# Substitutions in a minibinder against an excinuclease ABC subunit C domain protein

The binder covers a surface where an exposed patch of phenylalanine and methionine side chains lies beside short strands and is bordered by arginines. The target is a bacterial excinuclease ABC, C subunit domain protein, and the binder is a helical minibinder of 87 residues. All structures and effects on binding are computed, not measured.

Target sequence: METSESRGPCSLYILYSEEADRYYAGISRDPYRRLAFHNSMERGFTSRYRPWKLLYVKEYPSRIEAQRAEKKVKSWKSRKMTEKVIKGELSV

Starting binder: QSEIDRKIEFVEDLLQFLEEDPEEGAQFFLDDAENFPPENAAEAAEIRAYLRALREGGAEGFRRFLEERRQYLLEKRRELERRRAQQ

Predicted structure:
């Protein structure tokens, strides 16, 4: 059983680092707080390529749906496909 | 030693994240592991152990695993410091 907090909507987000010239895909109930965490003083793999820019957010009704979208994006292993999602040319 | 310090910091940061929001902290780890794959076999084995703990125990089981991992790493660091002091 999860915590008493509602699972509610969840967003797929995509970040870009100019320093690394890399995209980062993840999901979160609060992608803007997650962006701040990626750019903040807290440690993580992403802190080494600061600053990160948030280029894409899409909210889904559930974590499961956001997770499916995230897996789809990551499965392509393709910069061009990721860029199409960001531009709205490919739906996930 | 700097490698063991980095491992300790990662585990401590993740434990703090999990305390504030267990589901979000677990998701952060999952996303980071996928976006930044391990660089060698030892790191890969470590990540698999973390993923197994999360899969089998959820966020709470993962937190307990990380606490045990933190204790282990702190002891390893103390051992390394003792050996350096004897040189």
């Amino acid at each position: 059983m999860e915590t008493s907090e509602s699972r509610g909507p969840c967003s797929l987000y995509i970040l870009y680092s100019e320093e690394a010239d890399r995209y980062y895909a993840g999901i979160s109930r609060d992608p803007y707080r997650r962006l701040a965490f990626h750019n903040s003083m807290e440690r993580g793999f992403t802190s080494r390529y600061r600053p990160w820019k948030l280029l894409y957010v899409k909210e889904y009704p559930s974590r499961i749906e956001a997770q499916r979208a995230e897996k789809k994006v990551k499965s392509w292993k393709s910069r061009k496909m990721t860029e199409k999602v960001i531009k709205g040319e490919l739906s996930v | 030693q700097s490698e063991i310090d980095r491992k300790i910091e990662f585990v401590e940061d993740l434990l703090q994240f999990l305390e504030e929001d267990p589901e979000e902290g677990a998701q952060f780890f999952l996303d980071d592991a996928e976006n930044f794959p391990p660089e060698n076999a030892a790191e890969a084995a470590e990540i698999r152990a973390y993923l197994r703990a999360l899969r089998e125990g959820g966020a709470e089981g993962f937190r307990r695993f990380l606490e045990e991992r933190r204790q282990y790493l702190l002891e390893k660091r103390r051992e390394l410091e003792r050996r350096r002091a004897q040189q």

Each trial alters the reference, meaning the best binder so far, and is compared with it. Substitutions are always in the binder.

1. F28->Y/D31->T: a worse binder by prediction. In the reference, binder F28 rests against target R34, F37 and H38, while binder D31 forms salt bridges with target R34 and K74. The variant cannot be placed reliably. Losing the acid may matter, but neither substitution is tested alone.

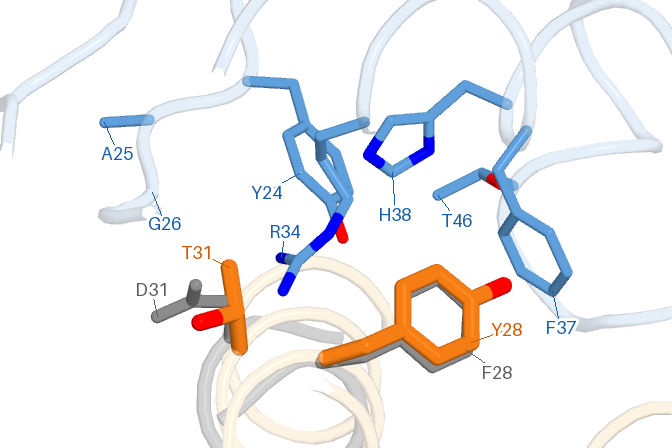
F28->Y/D31->T near target Y24, R34, F37 and H38, with old side chains gray, new ones orange and target residues blue. These views use one predicted model apiece and draw its polar contacts as dashes; the text counts only contacts that most of the models share.

2. With F17->Y, the binder is predicted to bind the target more readily. The ring keeps its contact with target F37 and now also packs against and hydrogen-bonds to target R34. The added hydroxyl probably suits this boundary between apolar and charged surface. The variant becomes the reference.

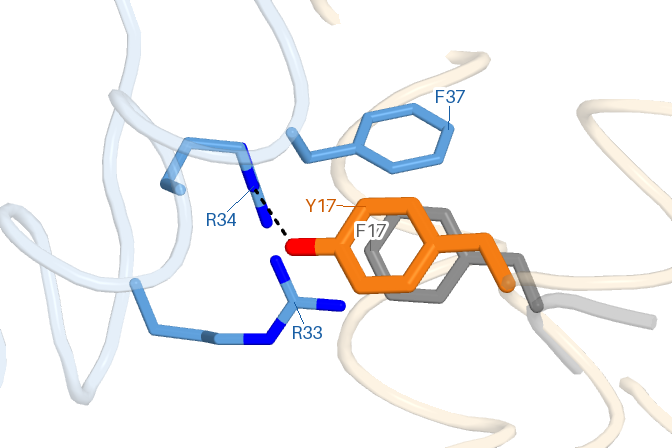
F17->Y beside target R33, R34 and F37.

3. The E24->K/D32->L substitutions severely compromise predicted affinity. Binder E24 normally hydrogen-bonds to target S28 and pairs with target R29 and R34, while binder D32 hydrogen-bonds to target Y24. No dependable complex emerges, plausibly because lysine brings positive charge between arginines, although the leucine may contribute.

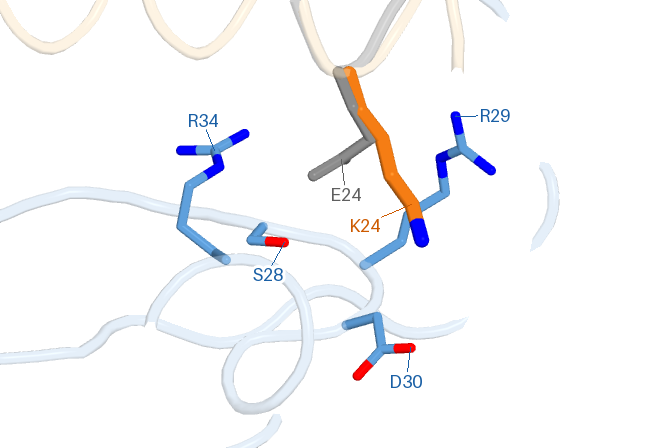
E24->K, overlaid on the reference pose, with target S28, R29, D30 and R34.

4. The binder is changed by E24->D, and modelled binding is greatly impaired. Aspartate still engages target S28 and R34 and pairs with target R33, but loses the packing, backbone hydrogen bond and salt bridge to target R29. Since charge is conserved, glutamate's extra reach appears important.

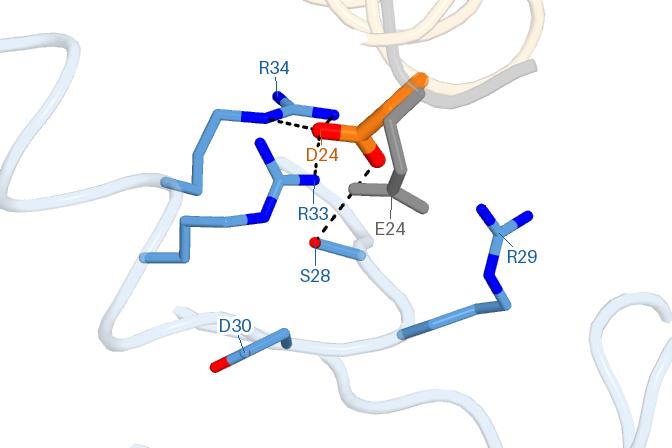
E24->D among target S28, R29, R33 and R34.

5. E23->I/E24->Y: a far worse binder in the model. The substitutions remove the salt bridges from binder E23 to target R7 and R29, and from binder E24 to target R29 and R34. The variant's placement is uncertain, but uncharged, bulky side chains seem poorly matched to this basic patch.

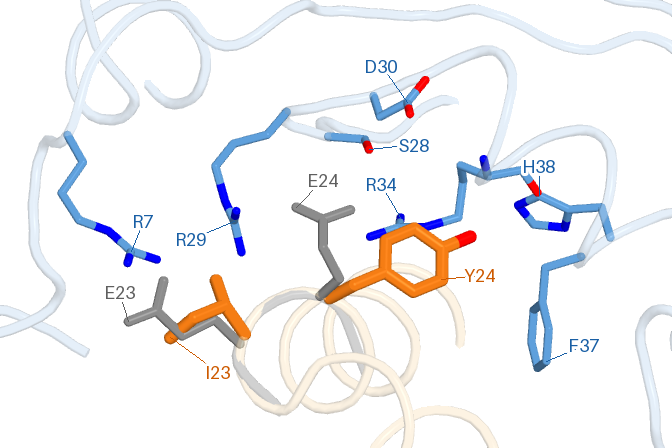
E23->I/E24->Y, overlaid on the reference pose, near target R7, S28, R29 and R34.

6. Carrying D21->N/D32->A, the binder is expected to bind much less readily. Binder position 21 loses its salt bridge to target R29, as does binder E24. Alanine at 32 gives up a side-chain hydrogen bond to target Y24, keeps the backbone one and meets target F45. Weaker engagement of target R29 is a possible cause, though the two effects are not separated.

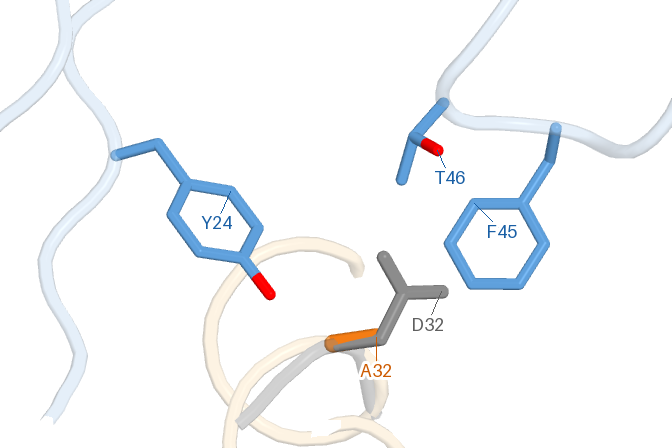
D32->A with target Y24, F45 and T46.

7. The E20->R/E34->V pair sharply reduces computed affinity. In the reference, binder E20 pairs with target R33, and binder E34 with target K74. No reliable binding mode is found. Arginine would face a like charge and valine cannot form a salt bridge, so either could be responsible.

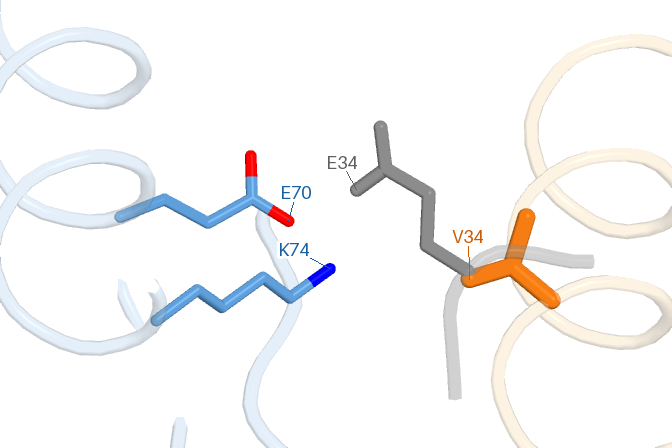
E34->V beside target E70 and K74.

8. The binder receives E9->L/D31->E, and a large impairment of predicted binding follows. Position 9 trades a salt bridge with target R43 for packing against target E42. The longer acid at 31 keeps target R34 and reaches target Y13, but loses target K74 and the backbone of target I27. The new contacts apparently do not make up for those lost.

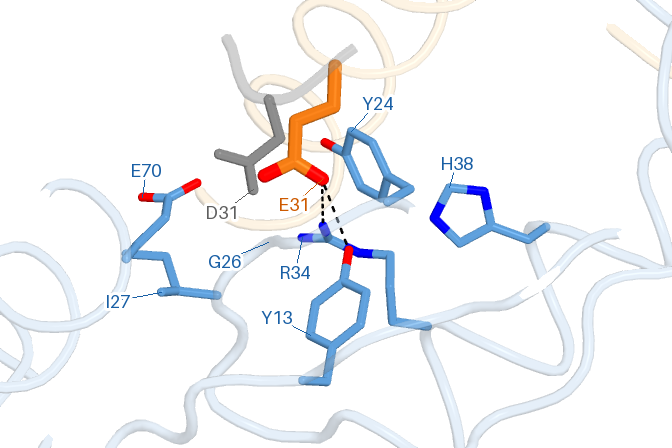
D31->E amid target Y13, Y24, I27, R34 and E70.

9. F28->G/E39->D: a better binder by prediction. Glycine only grazes target R34 and F37, where the ring had packed, while binder D39 makes a salt bridge to target R48 that the glutamate lacked. The binder shifts, bringing its F10 against target F37. Removing the ring may permit this reseating, but neither substitution can be credited alone. Both are carried forward.

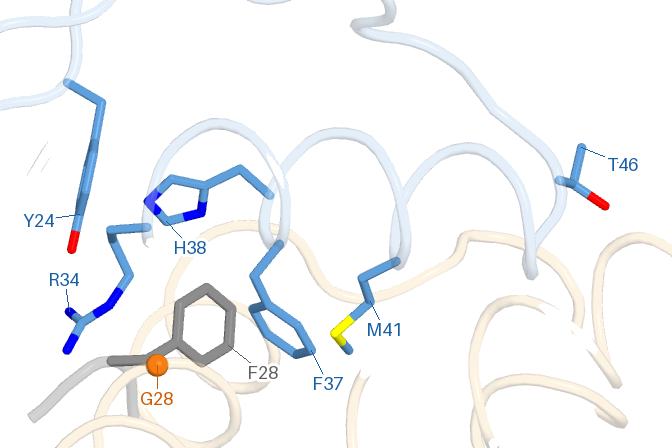
F28->G facing target R34, F37, H38 and M41.

10. With D32->A/P37->E, the modelled binder engages the target more readily. Position 32 exchanges a hydrogen bond to target H38 for a small apolar contact with target F37, H38 and M41. Position 37, previously without a steady partner, pairs with target R22 and hydrogen-bonds through its backbone to target R50. Both enter the reference. D32->A also appears in the much poorer variant of trial 6, so the accompanying substitution or the shifted pose presumably makes the difference.

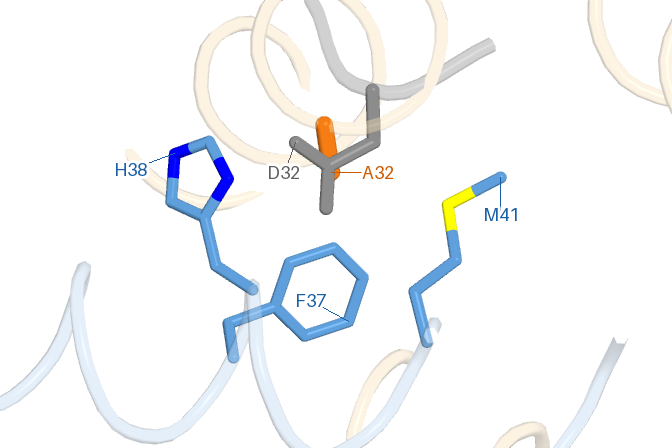
D32->A against target F37, H38 and M41.

11. The K7->Q/E46->I substitutions leave predicted affinity about the same. Position 7 draws back from target G44, and position 46 contacts target F45 as either residue. Neither change seems to disturb an essential contact, and the reference stands.

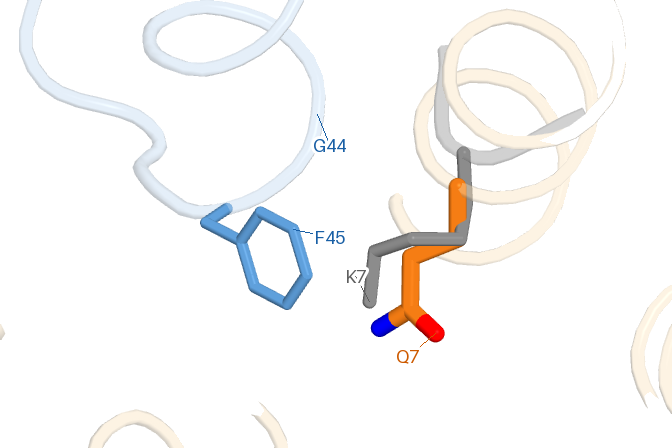
K7->Q near target G44 and F45.

12. The binder is changed by N35->D/E43->V, with no net effect on computed binding. Aspartate forms a salt bridge with target R22 and stays against target Y24 and W52, but loses target H38. Position 43 moves from target T46 to target F45. Gains and losses may cancel, and neither substitution is kept.

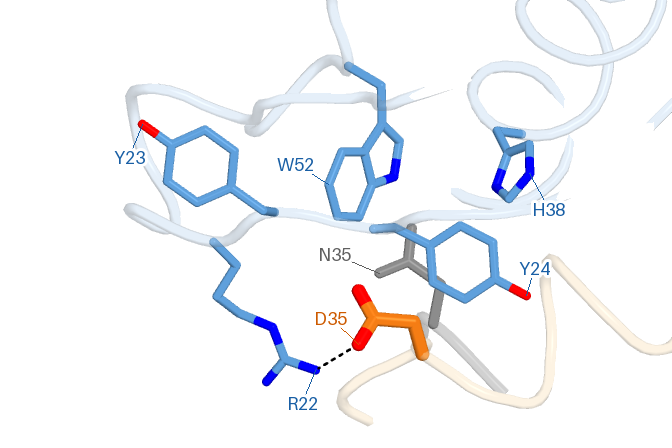
N35->D among target R22, Y24, H38 and W52.

13. Y17->E/F36->V: a weaker predicted binder. Glutamate gains a salt bridge to target R33 but gives up the hydrogen bond to target R34. Binder F36 spans target M41, E42, F45 and T46, whereas valine reaches only the methionine. Either lost ring could account for the decline.

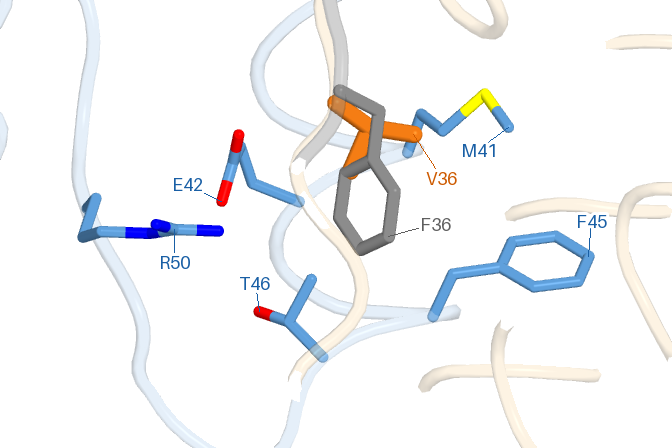
F36->V with target M41, E42, F45 and T46.

14. Bearing D39->L/I47->A, the binder is expected to bind less readily. Leucine touches target T46 and R48 without aspartate's hydrogen bond and salt bridge. Alanine scarcely reaches target F45, whereas isoleucine lies against both it and target M41. Polar and apolar losses may both contribute.

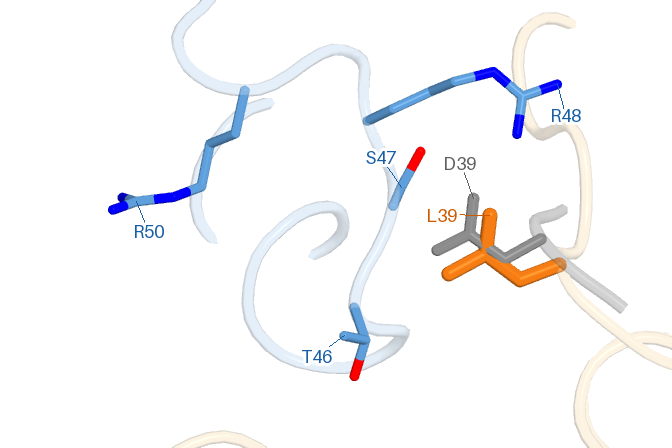
D39->L beside target T46, S47, R48 and R50.

15. The F10->L/F36->I pair spares modelled affinity. Leucine retains target F37, M41 and F45 and adds target S40 and G44. Isoleucine keeps target M41, E42 and T46 but loses target F45. Large aliphatic side chains appear adequate here, though the reference is retained.

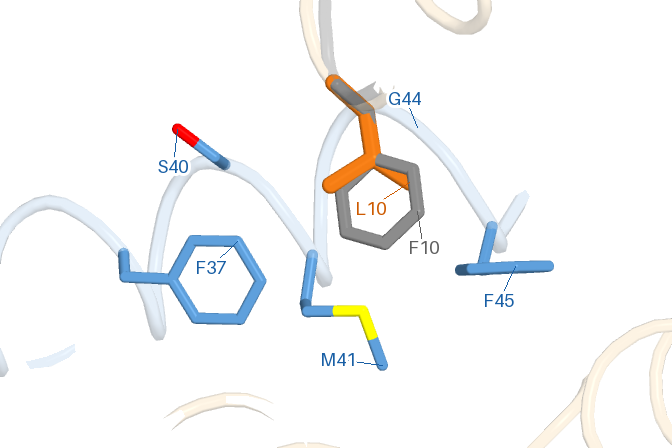
F10->L against target F37, S40, M41, G44 and F45.

16. The binder receives A33->L/E46->D, and predicted binding is severely impaired. In the reference, binder A33 just brushes target M41, and binder E46 rests on target F45. The variant has no trustworthy pose, so contacts cannot explain the result. Crowding by leucine and aspartate's low helix propensity are both possibilities.

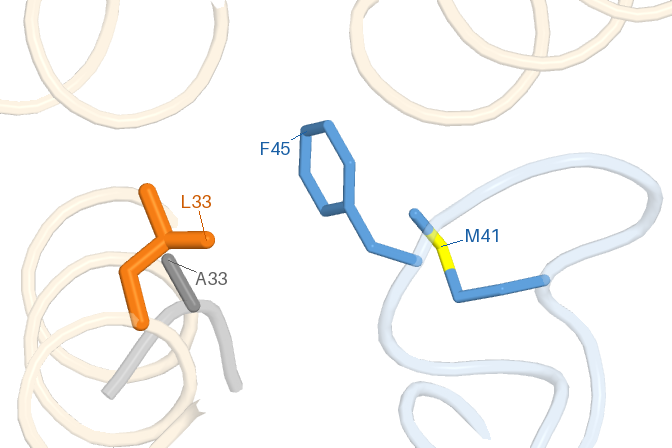
A33->L near target M41 and F45.

17. F36->I: essentially no change in predicted binding. Isoleucine holds target M41, F45 and T46 while losing target E42. This single substitution suggests that position 36 does not need an aromatic ring. The reference is unchanged.

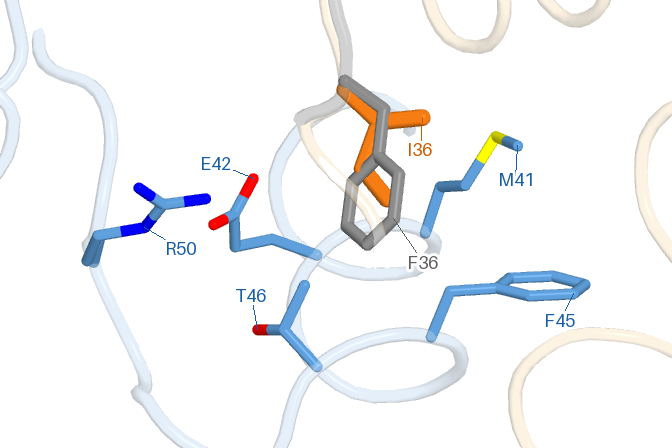
F36->I with target M41, E42, F45 and T46.

The best design is that of trial 10, carrying F17->Y/F28->G/D32->A/P37->E/E39->D. It is predicted to bind far better than the start, and its interface is modelled with confidence.

Final binder: QSEIDRKIEFVEDLLQYLEEDPEEGAQGFLDAAENFEPDNAAEAAEIRAYLRALREGGAEGFRRFLEERRQYLLEKRRELERRRAQQ

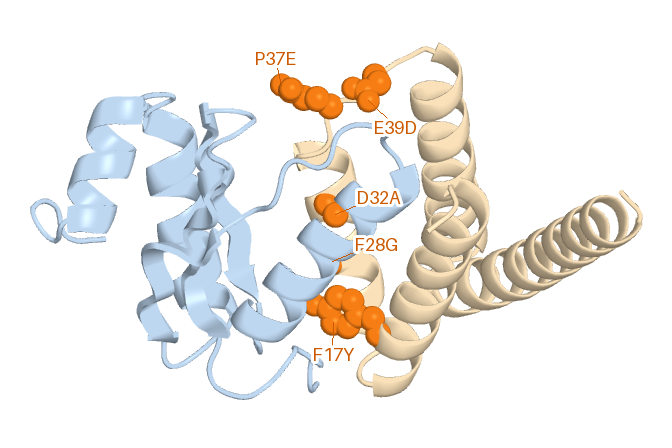
The final complex, with the target pale blue, the binder pale orange and side chains that differ from the start as orange spheres.

Against this target, the predictions favor an apolar center ringed by acids. Binder F10, F29, A32, F36 and I47 cover the patch formed by target F37, M41 and F45, with leucine tolerated at 10 and isoleucine at 36. Tyrosine at binder position 17, linking target F37 and R34, is the only improvement isolated by a single substitution. Small residues at binder positions 28 and 32 are favored in combination with acids at 39 and 37, which pair with target R48 and R22, respectively.

The clearest preference is for glutamate at binder position 24, against target S28, R29 and R34, where even aspartate fares far worse. Binder acids at 20, 21, 23, 31 and 34 meet further basic residues. On the less direct evidence of paired substitutions, the predictions disfavor neutralizing or reversing these charges, removing the acid at 39, shrinking 36 to valine or 47 to alanine, and combining leucine at 33 with aspartate at 46.